# Mutating a nanobody against a Nudix hydrolase

The target is a Nudix hydrolase domain-containing protein from Candidatus Magasanikbacteria, possibly just one domain of it. The site spans several strands and the C-terminal helix and tail.

Target sequence: MKTIIAAGPVIIENEKVLLNKEQKDYGITRWLFPGGKKENNETPEETCTREVKEEMGIDIEIIRPLNTIERDDGDIHWILYHFLARRIGEIKPGVDIVEWGWFDIYHLPSDCSPNVITIINEYKNML

Starting nanobody: QVQLVESGGGLVQAGGSLRLSCAASGRTSSILEMGWFRQAPGKEREFVAAIIVRRGSTYYADSVKGRFTISRDNAKNTVYLQMNSLKPEDTAVYYCAASTLVLLTTSARFYDYWGQGTQVTVSS

The two are predicted to dock like this:
Amino acid sequence: MKTIIAAGPVIIENEKVLLNKEQKDYGITRWLFPGGKKENNETPEETCTREVKEEMGIDIEIIRPLNTIERDDGDIHWILYHFLARRIGEIKPGVDIVEWGWFDIYHLPSDCSPNVITIINEYKNML
Amino acid sequence: QVQLVESGGGLVQAGGSLRLSCAASGRTSSILEMGWFRQAPGKEREFVAAIIVRRGSTYYADSVKGRFTISRDNAKNTVYLQMNSLKPEDTAVYYCAASTLVLLTTSARFYDYWGQGTQVTVSS
Repeated sequence: MKTIIAAGPVIIENEKVLLNKEQKDYGITRWLFPGGKKENNETPEETCTREVKEEMGIDIEIIRPLNTIERDDGDIHWILYHFLARRIGEIKPGVDIVEWGWFDIYHLPSDCSPNVITIINEYKNML
Repeated sequence: QVQLVESGGGLVQAGGSLRLSCAASGRTSSILEMGWFRQAPGKEREFVAAIIVRRGSTYYADSVKGRFTISRDNAKNTVYLQMNSLKPEDTAVYYCAASTLVLLTTSARFYDYWGQGTQVTVSS
């Protein structure tokens, strides 16, 4: 079983969370937090910062970690790191981003990735 | 669009008590966390205490645990800092701050709104 580590920011403004859909080799993703796979010897925070810069054209300030989610998907064991963060700058989506937006945390799109639902529900429970 | 006004500062003898108030006005429904910071002359602004507005959960700097209590009156949009067993080291300008996120951090930079500050002076 192969382990893949990914990380991304959870950016919430005015009770809306930043999500995107990306064009991959195998198709268009569900709604996800910005983010992606760890490269080299990055920390999860470094992965988070690099990926959101690549995908959305912004820098971030990480406020705190949120829950890490582990799941199996076929032969892959995923470890997903999440960080509450604040954006710096205006969003300029990368070439592979086919859709993005700010979504009401109380009415998320129906085709969100499961980790989006879990993390946002956990954030809402802390309110 | 949110204004914070502190009151209750003053001069007090060591071992005494003060209660600070922070009244919030404007679009207060967006506030999710409120806190107190302080700044002594020649020092950096430091975290004192915070409260998560809806849950009422609180957290404190180690230097004030057991002596200070943060609380909130939901009906009045007011946060209080009860300061007991005051020491000369508590002398500072105390600032109220508010955030539109549940921060759970001691860093001042993530707070969106700030009051003007109120002076607390603790004499020996």

Both chains are numbered sequentially, with no antibody numbering scheme. All structures and binding changes come from a computational model, and none is measured. Each trial mutates the current lead, initially the starting nanobody, and is compared with it.

## Trial 1: Thr105 to Arg, Phe110 to Val

In the binder's CDR3, Thr105 grazes target Ile63, while Phe110 rests against it and makes a backbone hydrogen bond to target Arg86. Here the pair is examined, and predicted binding is greatly diminished. No reliable complex emerges, so neither mutation can be singled out.

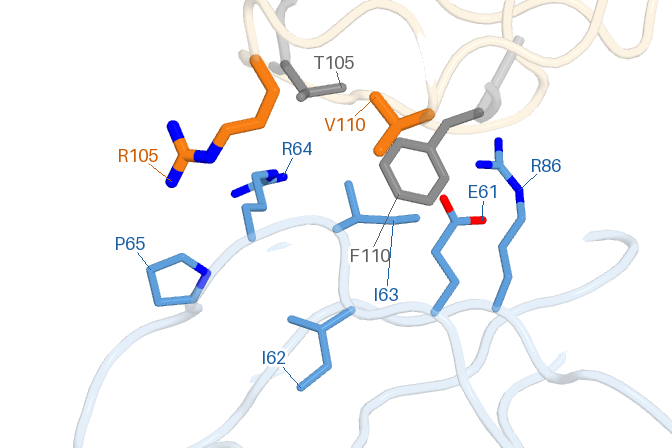
Phe110 to Val and Thr105 to Arg near target Ile63 and Arg86, with old side chains gray, new ones orange and target residues blue. In every panel, a dashed line is a polar contact in that particular model; the discussion ignores those that don't recur across predictions.

## Trial 2: Ile52 to Leu, Arg55 to Leu

In CDR2, Ile52 brushes target Met126 and Leu127. Arg55 contacts both and hydrogen-bonds to the target's Asn125 backbone. My guess from the model is that the pair leaves binding about unchanged, so the lead stays. Both leucines reach only Met126, Leu52 faintly. The lost hydrogen bond seems dispensable in this combination.

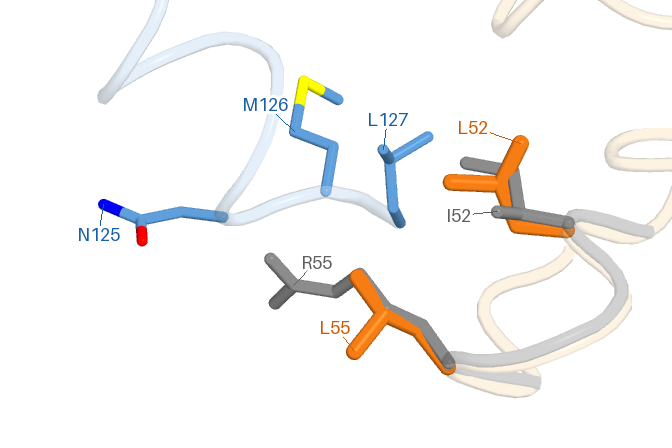
Arg55 to Leu and Ile52 to Leu beside target Asn125, Met126 and Leu127.

## Trial 3: Arg55 to Tyr

The same arginine, lying along target residues 125 to 127, now changes alone. The variant is predicted to bind worse. Tyr55 keeps only Met126, while binder Val102 loses Leu127 and Phe110 loses its bond to Arg86. Since leucine was tolerated, the rigid ring may be nudging the binder out of position.

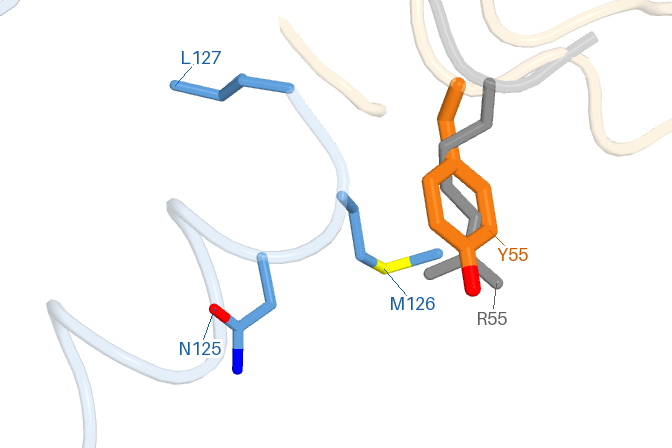
Arg55 to Tyr beside target Asn125, Met126 and Leu127.

## Trial 4: Arg109 to Phe, Phe110 to Trp

Both CDR3 residues make backbone hydrogen bonds to target Arg86, and Phe110 also covers Ile63. The mutations severely compromise predicted affinity. The model cannot place this binder convincingly; perhaps two adjacent large rings crowd the strands.

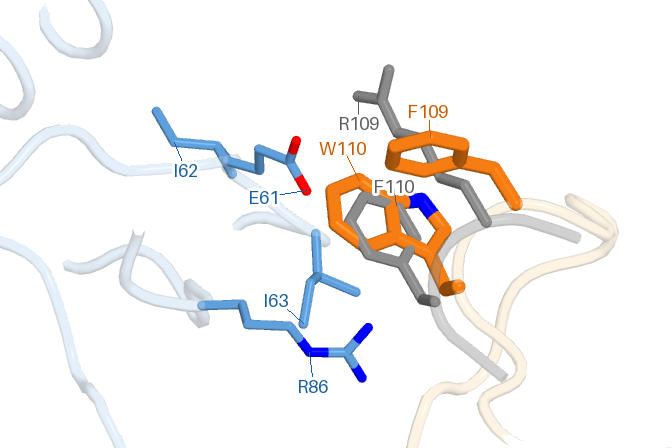
Arg109 to Phe and Phe110 to Trp near target Glu61, Ile63 and Arg86.

## Trial 5: Leu101 to Gly, Phe110 to Tyr

In CDR3, Leu101 lies against target Ile12, and Phe110 against Ile63. Applied to this binder, the pair is predicted to be highly detrimental. The binding mode becomes uncertain. Glycine removes a hydrophobic side chain and loosens the loop, though tyrosine's hydroxyl could also be responsible.

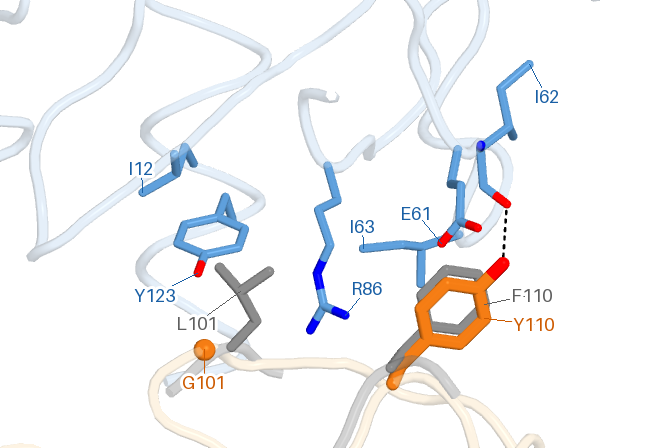
Leu101 to Gly and Phe110 to Tyr near target Ile12, Ile63 and Arg86.

## Trial 6: Leu104 to Asn

CDR3's Leu104 sits against target Arg64 and Met126. Predicted binding is diminished by this mutation. Asn104 touches both, but binder Val102 loses its backbone bond to Arg64. A polar amide probably suits the methionine and the arginine's aliphatic stem less well than leucine does.

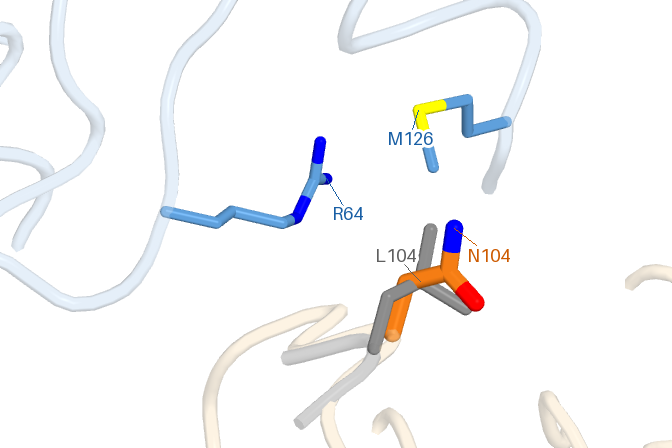
Leu104 to Asn beside target Arg64 and Met126.

## Trial 7: Arg109 to Tyr

Arg109 holds target Arg86 through a backbone hydrogen bond. I expect from the model that tyrosine weakens binding. Tyr109 leans on target Glu61 and hydrogen-bonds to it, but the Arg86 bond disappears. That exchange, plus losing a positive charge near the glutamate, may explain the cost.

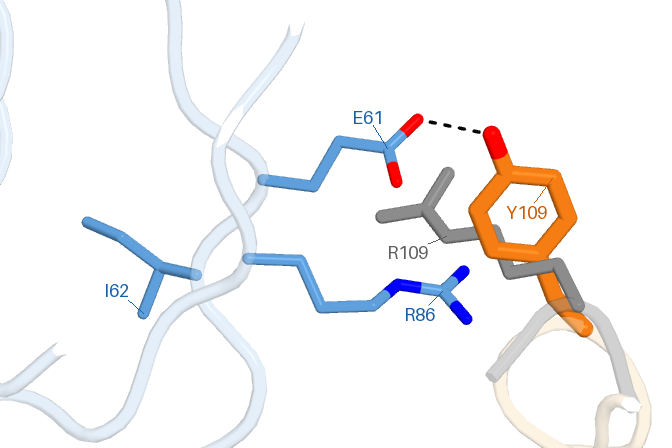
Arg109 to Tyr near target Glu61 and Arg86.

## Trial 8: Val102 to Leu, Tyr111 to His

In CDR3, Val102 makes backbone hydrogen bonds to target Arg64 and Tyr123 and touches Tyr123 and Leu127. Tyr111 has no persistent contact. The variant is predicted to bind better and becomes the current lead.

Leu102 keeps those interactions and adds Met126, while His111 stays off the target. Binder Ile52 settles against Leu127 as Arg55 leaves it. The longer leucine plausibly fills this hydrophobic patch better, although histidine may contribute indirectly.

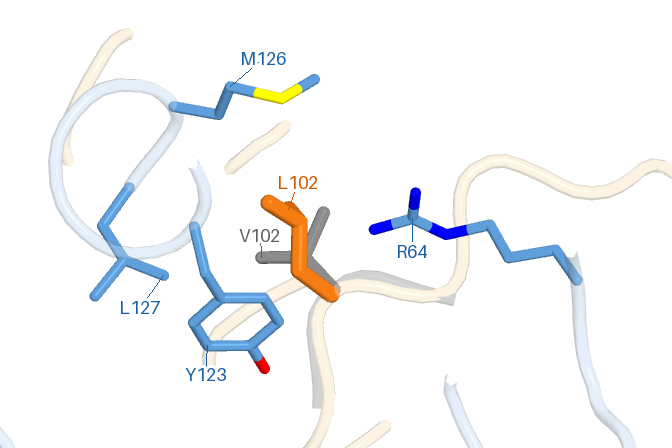
Val102 to Leu among target Arg64, Tyr123, Met126 and Leu127.

## Trial 9: Ile52 to Met, Phe110 to Leu

Ile52 now contacts target Leu127, and Phe110 covers Glu61 and Ile63 while bonding to Arg86. The mutations sharply reduce predicted affinity. Leu110 retains those partners, Met52 only skims Met126, and binder Arg54 and Arg55 pick up Leu127. These contacts do not readily explain so large a drop.

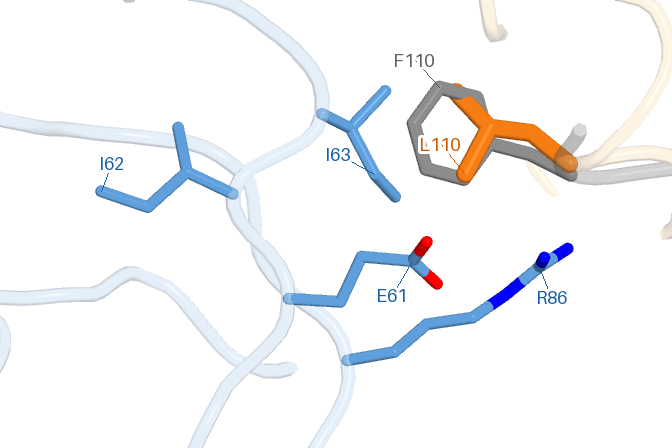
Phe110 to Leu beside target Glu61, Ile63 and Arg86.

## Trial 10: Leu102 to Asn, Leu104 to Tyr

Leu102 touches target Tyr123, Met126 and Leu127, and Leu104 touches Arg64 and Met126. The pair is predicted to be very damaging to binding. Asn102 keeps its backbone bonds but loses Leu127, Tyr104 retains both neighbours, and binder Arg54 gains a hydrogen bond to target Tyr106. Polar groups on this greasy surface are a likely liability.

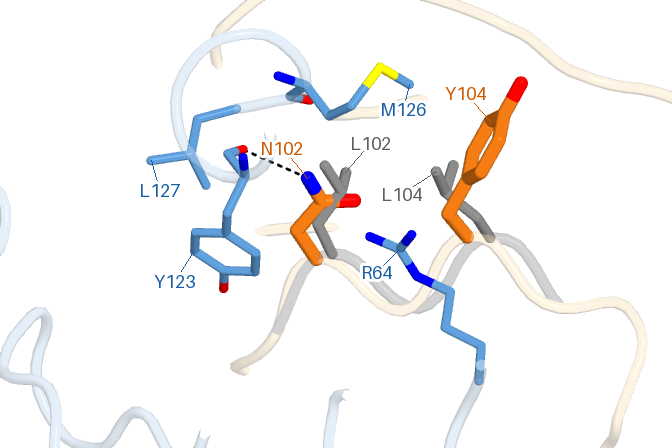
Leu102 to Asn and Leu104 to Tyr near target Arg64, Tyr123, Met126 and Leu127.

## Trial 11: Leu32 to Val

CDR1's Leu32 rests against the target's last residue, Leu127. Predicted binding is enhanced by this mutation, and the variant becomes the current lead. Val32 keeps the same partner, so contacts alone do not explain the gain. A shorter side chain may leave Leu127 more room among binder residues 32, 52 and 102.

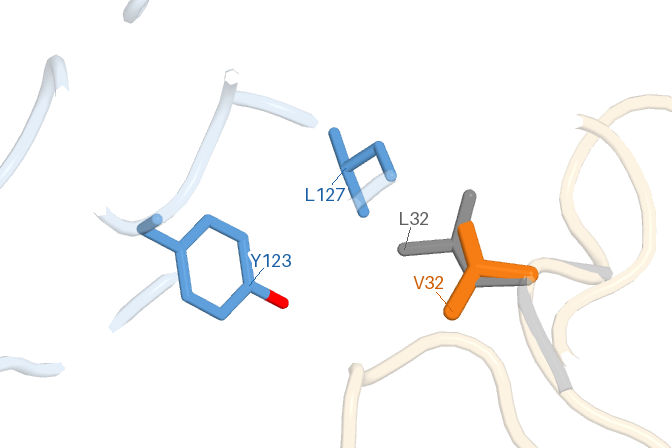
Leu32 to Val near target Tyr123 and Leu127.

## Trial 12: Phe110 to Met, Asp112 to Ile

Phe110 covers target Glu61 and Ile63, and CDR3's Asp112 forms a salt bridge with target Arg86. My guess from the prediction is that the pair greatly weakens binding. No trustworthy arrangement is found. Isoleucine cannot make the salt bridge, but its effect is inseparable from losing the ring.

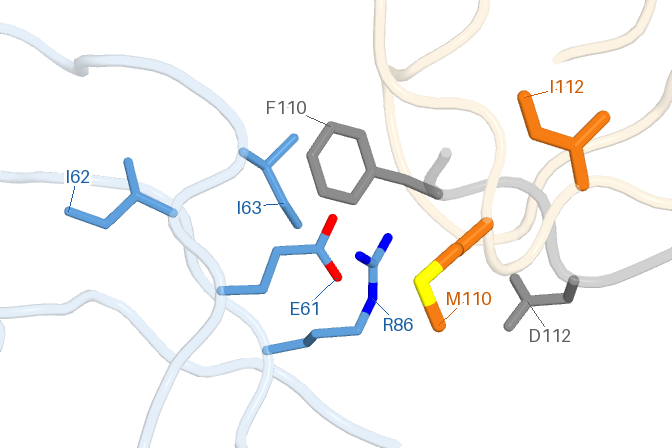
Phe110 to Met and Asp112 to Ile near target Glu61, Ile63 and Arg86.

## Trial 13: Leu101 to Phe, Leu102 to Val

Leu101 contacts target Ile12, and Leu102 the patch around Tyr123. The variant is predicted to bind far worse. The model settles on no clear complex. Valine worked in the starting design, so I suspect the ring at 101, though neither change is isolated.

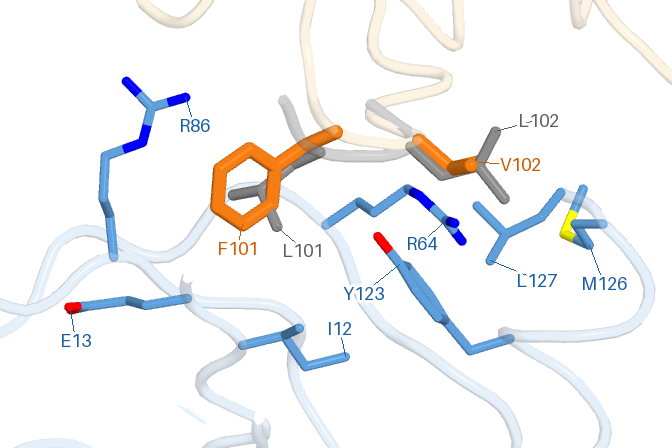
Leu101 to Phe and Leu102 to Val near target Ile12, Tyr123, Met126 and Leu127.

## Trial 14: Leu102 to Val, Phe110 to Gln

Leu102 reaches target Tyr123, Met126 and Leu127, while Phe110 spans Glu61 and Ile63. The mutations badly compromise predicted affinity. Val102 misses Leu127. Gln110 keeps Ile63 and Arg86 and hydrogen-bonds to the target's Ile62 backbone, but loses Glu61. The new bond apparently cannot offset reduced hydrophobic cover at the two positions.

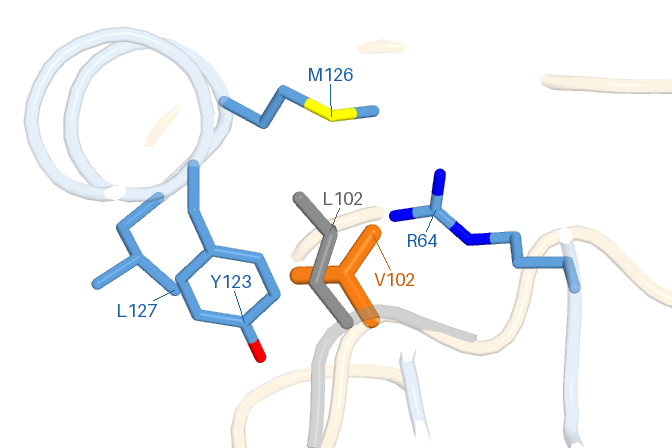
Leu102 to Val among target Arg64, Tyr123, Met126 and Leu127.

## Trial 15: Ile52 to Tyr, Leu104 to Phe

Ile52 meets target Leu127, and Leu104 bridges Arg64 and Met126. In this binder, the pair is predicted to be strongly detrimental. Tyr52 merely brushes Met126, and Phe104 keeps only Arg64. One or both rings may be too bulky to sit against the target's tail.

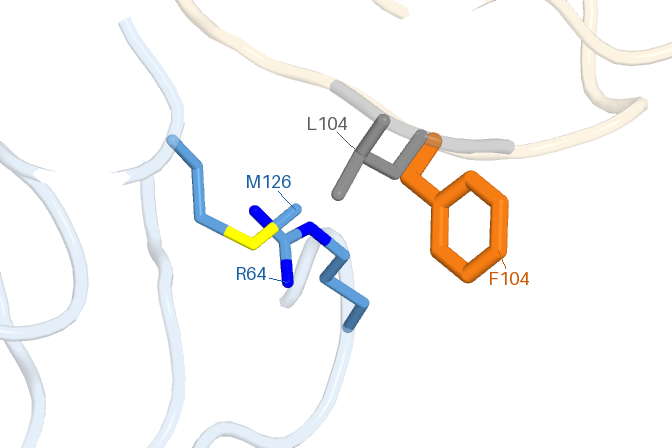
Leu104 to Phe beside target Arg64 and Met126.

## Trial 16: Leu102 to Phe

Here Leu102, nestled against target Tyr123, Met126 and Leu127, changes alone. Predicted binding is greatly diminished. Phe102 preserves the backbone bonds and the first two contacts, but both it and binder Ile52 lose Leu127. Hydrophobicity alone seems insufficient, with the ring probably disrupting the cluster around that leucine.

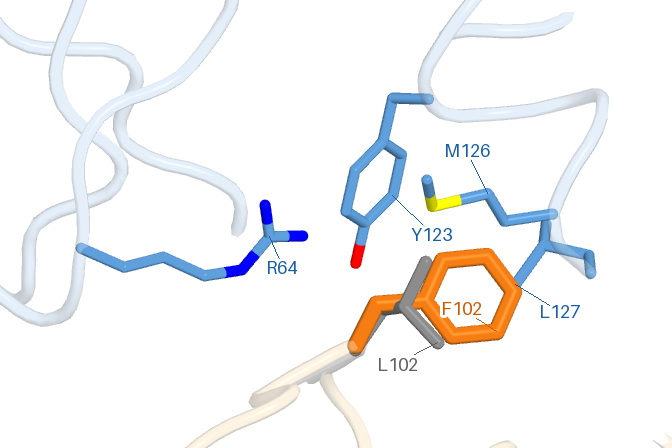
Leu102 to Phe among target Arg64, Tyr123, Met126 and Leu127.

## Trial 17: Arg55 to Tyr

In the current lead, Arg55 bonds to the target's Asn125 backbone and touches Met126. I expect from the model that tyrosine weakens binding greatly. Tyr55 only glances off target residues 125 to 127. As in trial 3, the ring seems to fit poorly here.

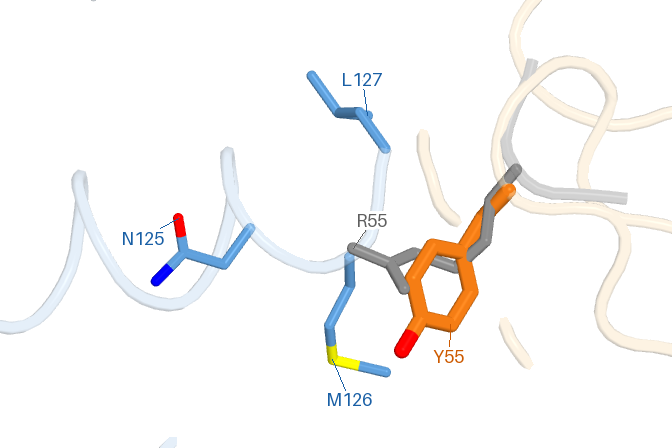
Arg55 to Tyr near target Asn125, Met126 and Leu127.

## Trial 18: Arg27 to Thr, Leu102 to Arg

CDR1's Arg27 has no lasting contact, whereas Leu102 touches target Tyr123, Met126 and Leu127. The variant is predicted to bind far worse. Thr27 remains uninvolved, and Arg102 trades Met126 and Leu127 for target Lys124, bonding to its backbone. Binder Arg54 and Arg55 gain hydrogen bonds, but Val32 and Ile52 lose Leu127. The charge at 102 probably breaks up the hydrophobic cluster.

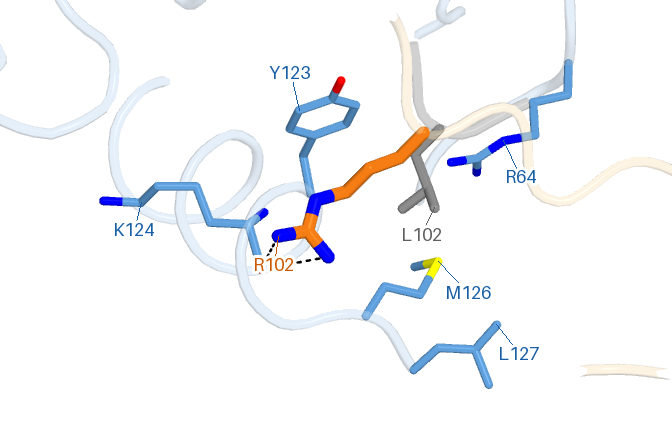
Leu102 to Arg among target Tyr123, Lys124, Met126 and Leu127.

## The resulting design

The best design comes from trial 11 and carries Leu32 to Val, Val102 to Leu and Tyr111 to His. It is predicted to bind far better than the start, with a confidently modelled interface.

Final sequence: QVQLVESGGGLVQAGGSLRLSCAASGRTSSIVEMGWFRQAPGKEREFVAAIIVRRGSTYYADSVKGRFTISRDNAKNTVYLQMNSLKPEDTAVYYCAASTLLLLTTSARFHDYWGQGTQVTVSS

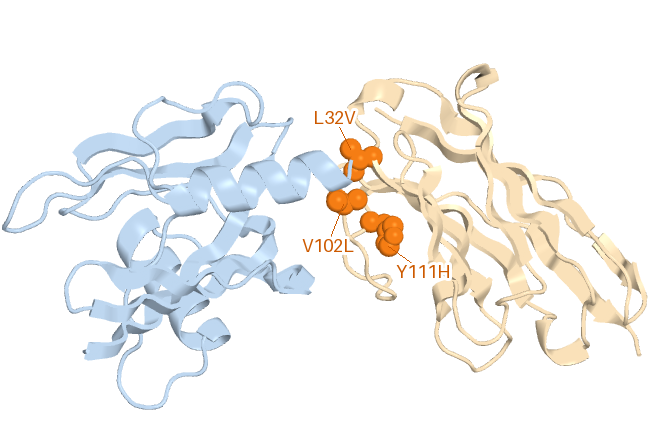
The final complex, with the target pale blue, the binder pale orange and side chains that differ from the start as orange spheres.

## What this target wants

The predictions favor compact aliphatic side chains around target Tyr123, Met126 and Leu127, supplied by binder Val32, Ile52, Leu102 and Leu104. Binder Leu101 and Leu103 cover target Ile12 and Ile63, while backbone bonds from 102 and 103 secure Arg64.

Along the strands, they favor keeping binder Arg109 and Asp112, which in the final design form salt bridges with target Glu61 and Arg86 respectively. Phe110 also looks worth keeping: every variant replacing it fares far worse, though each carries a second mutation.

The clearest things to avoid are rings at binder positions 55, 102 and 109 and asparagine at 104. Paired mutations also argue against polar side chains at 102. In these predictions, extra hydrogen bonds do not make up for disturbing the hydrophobic fit around the target's tail.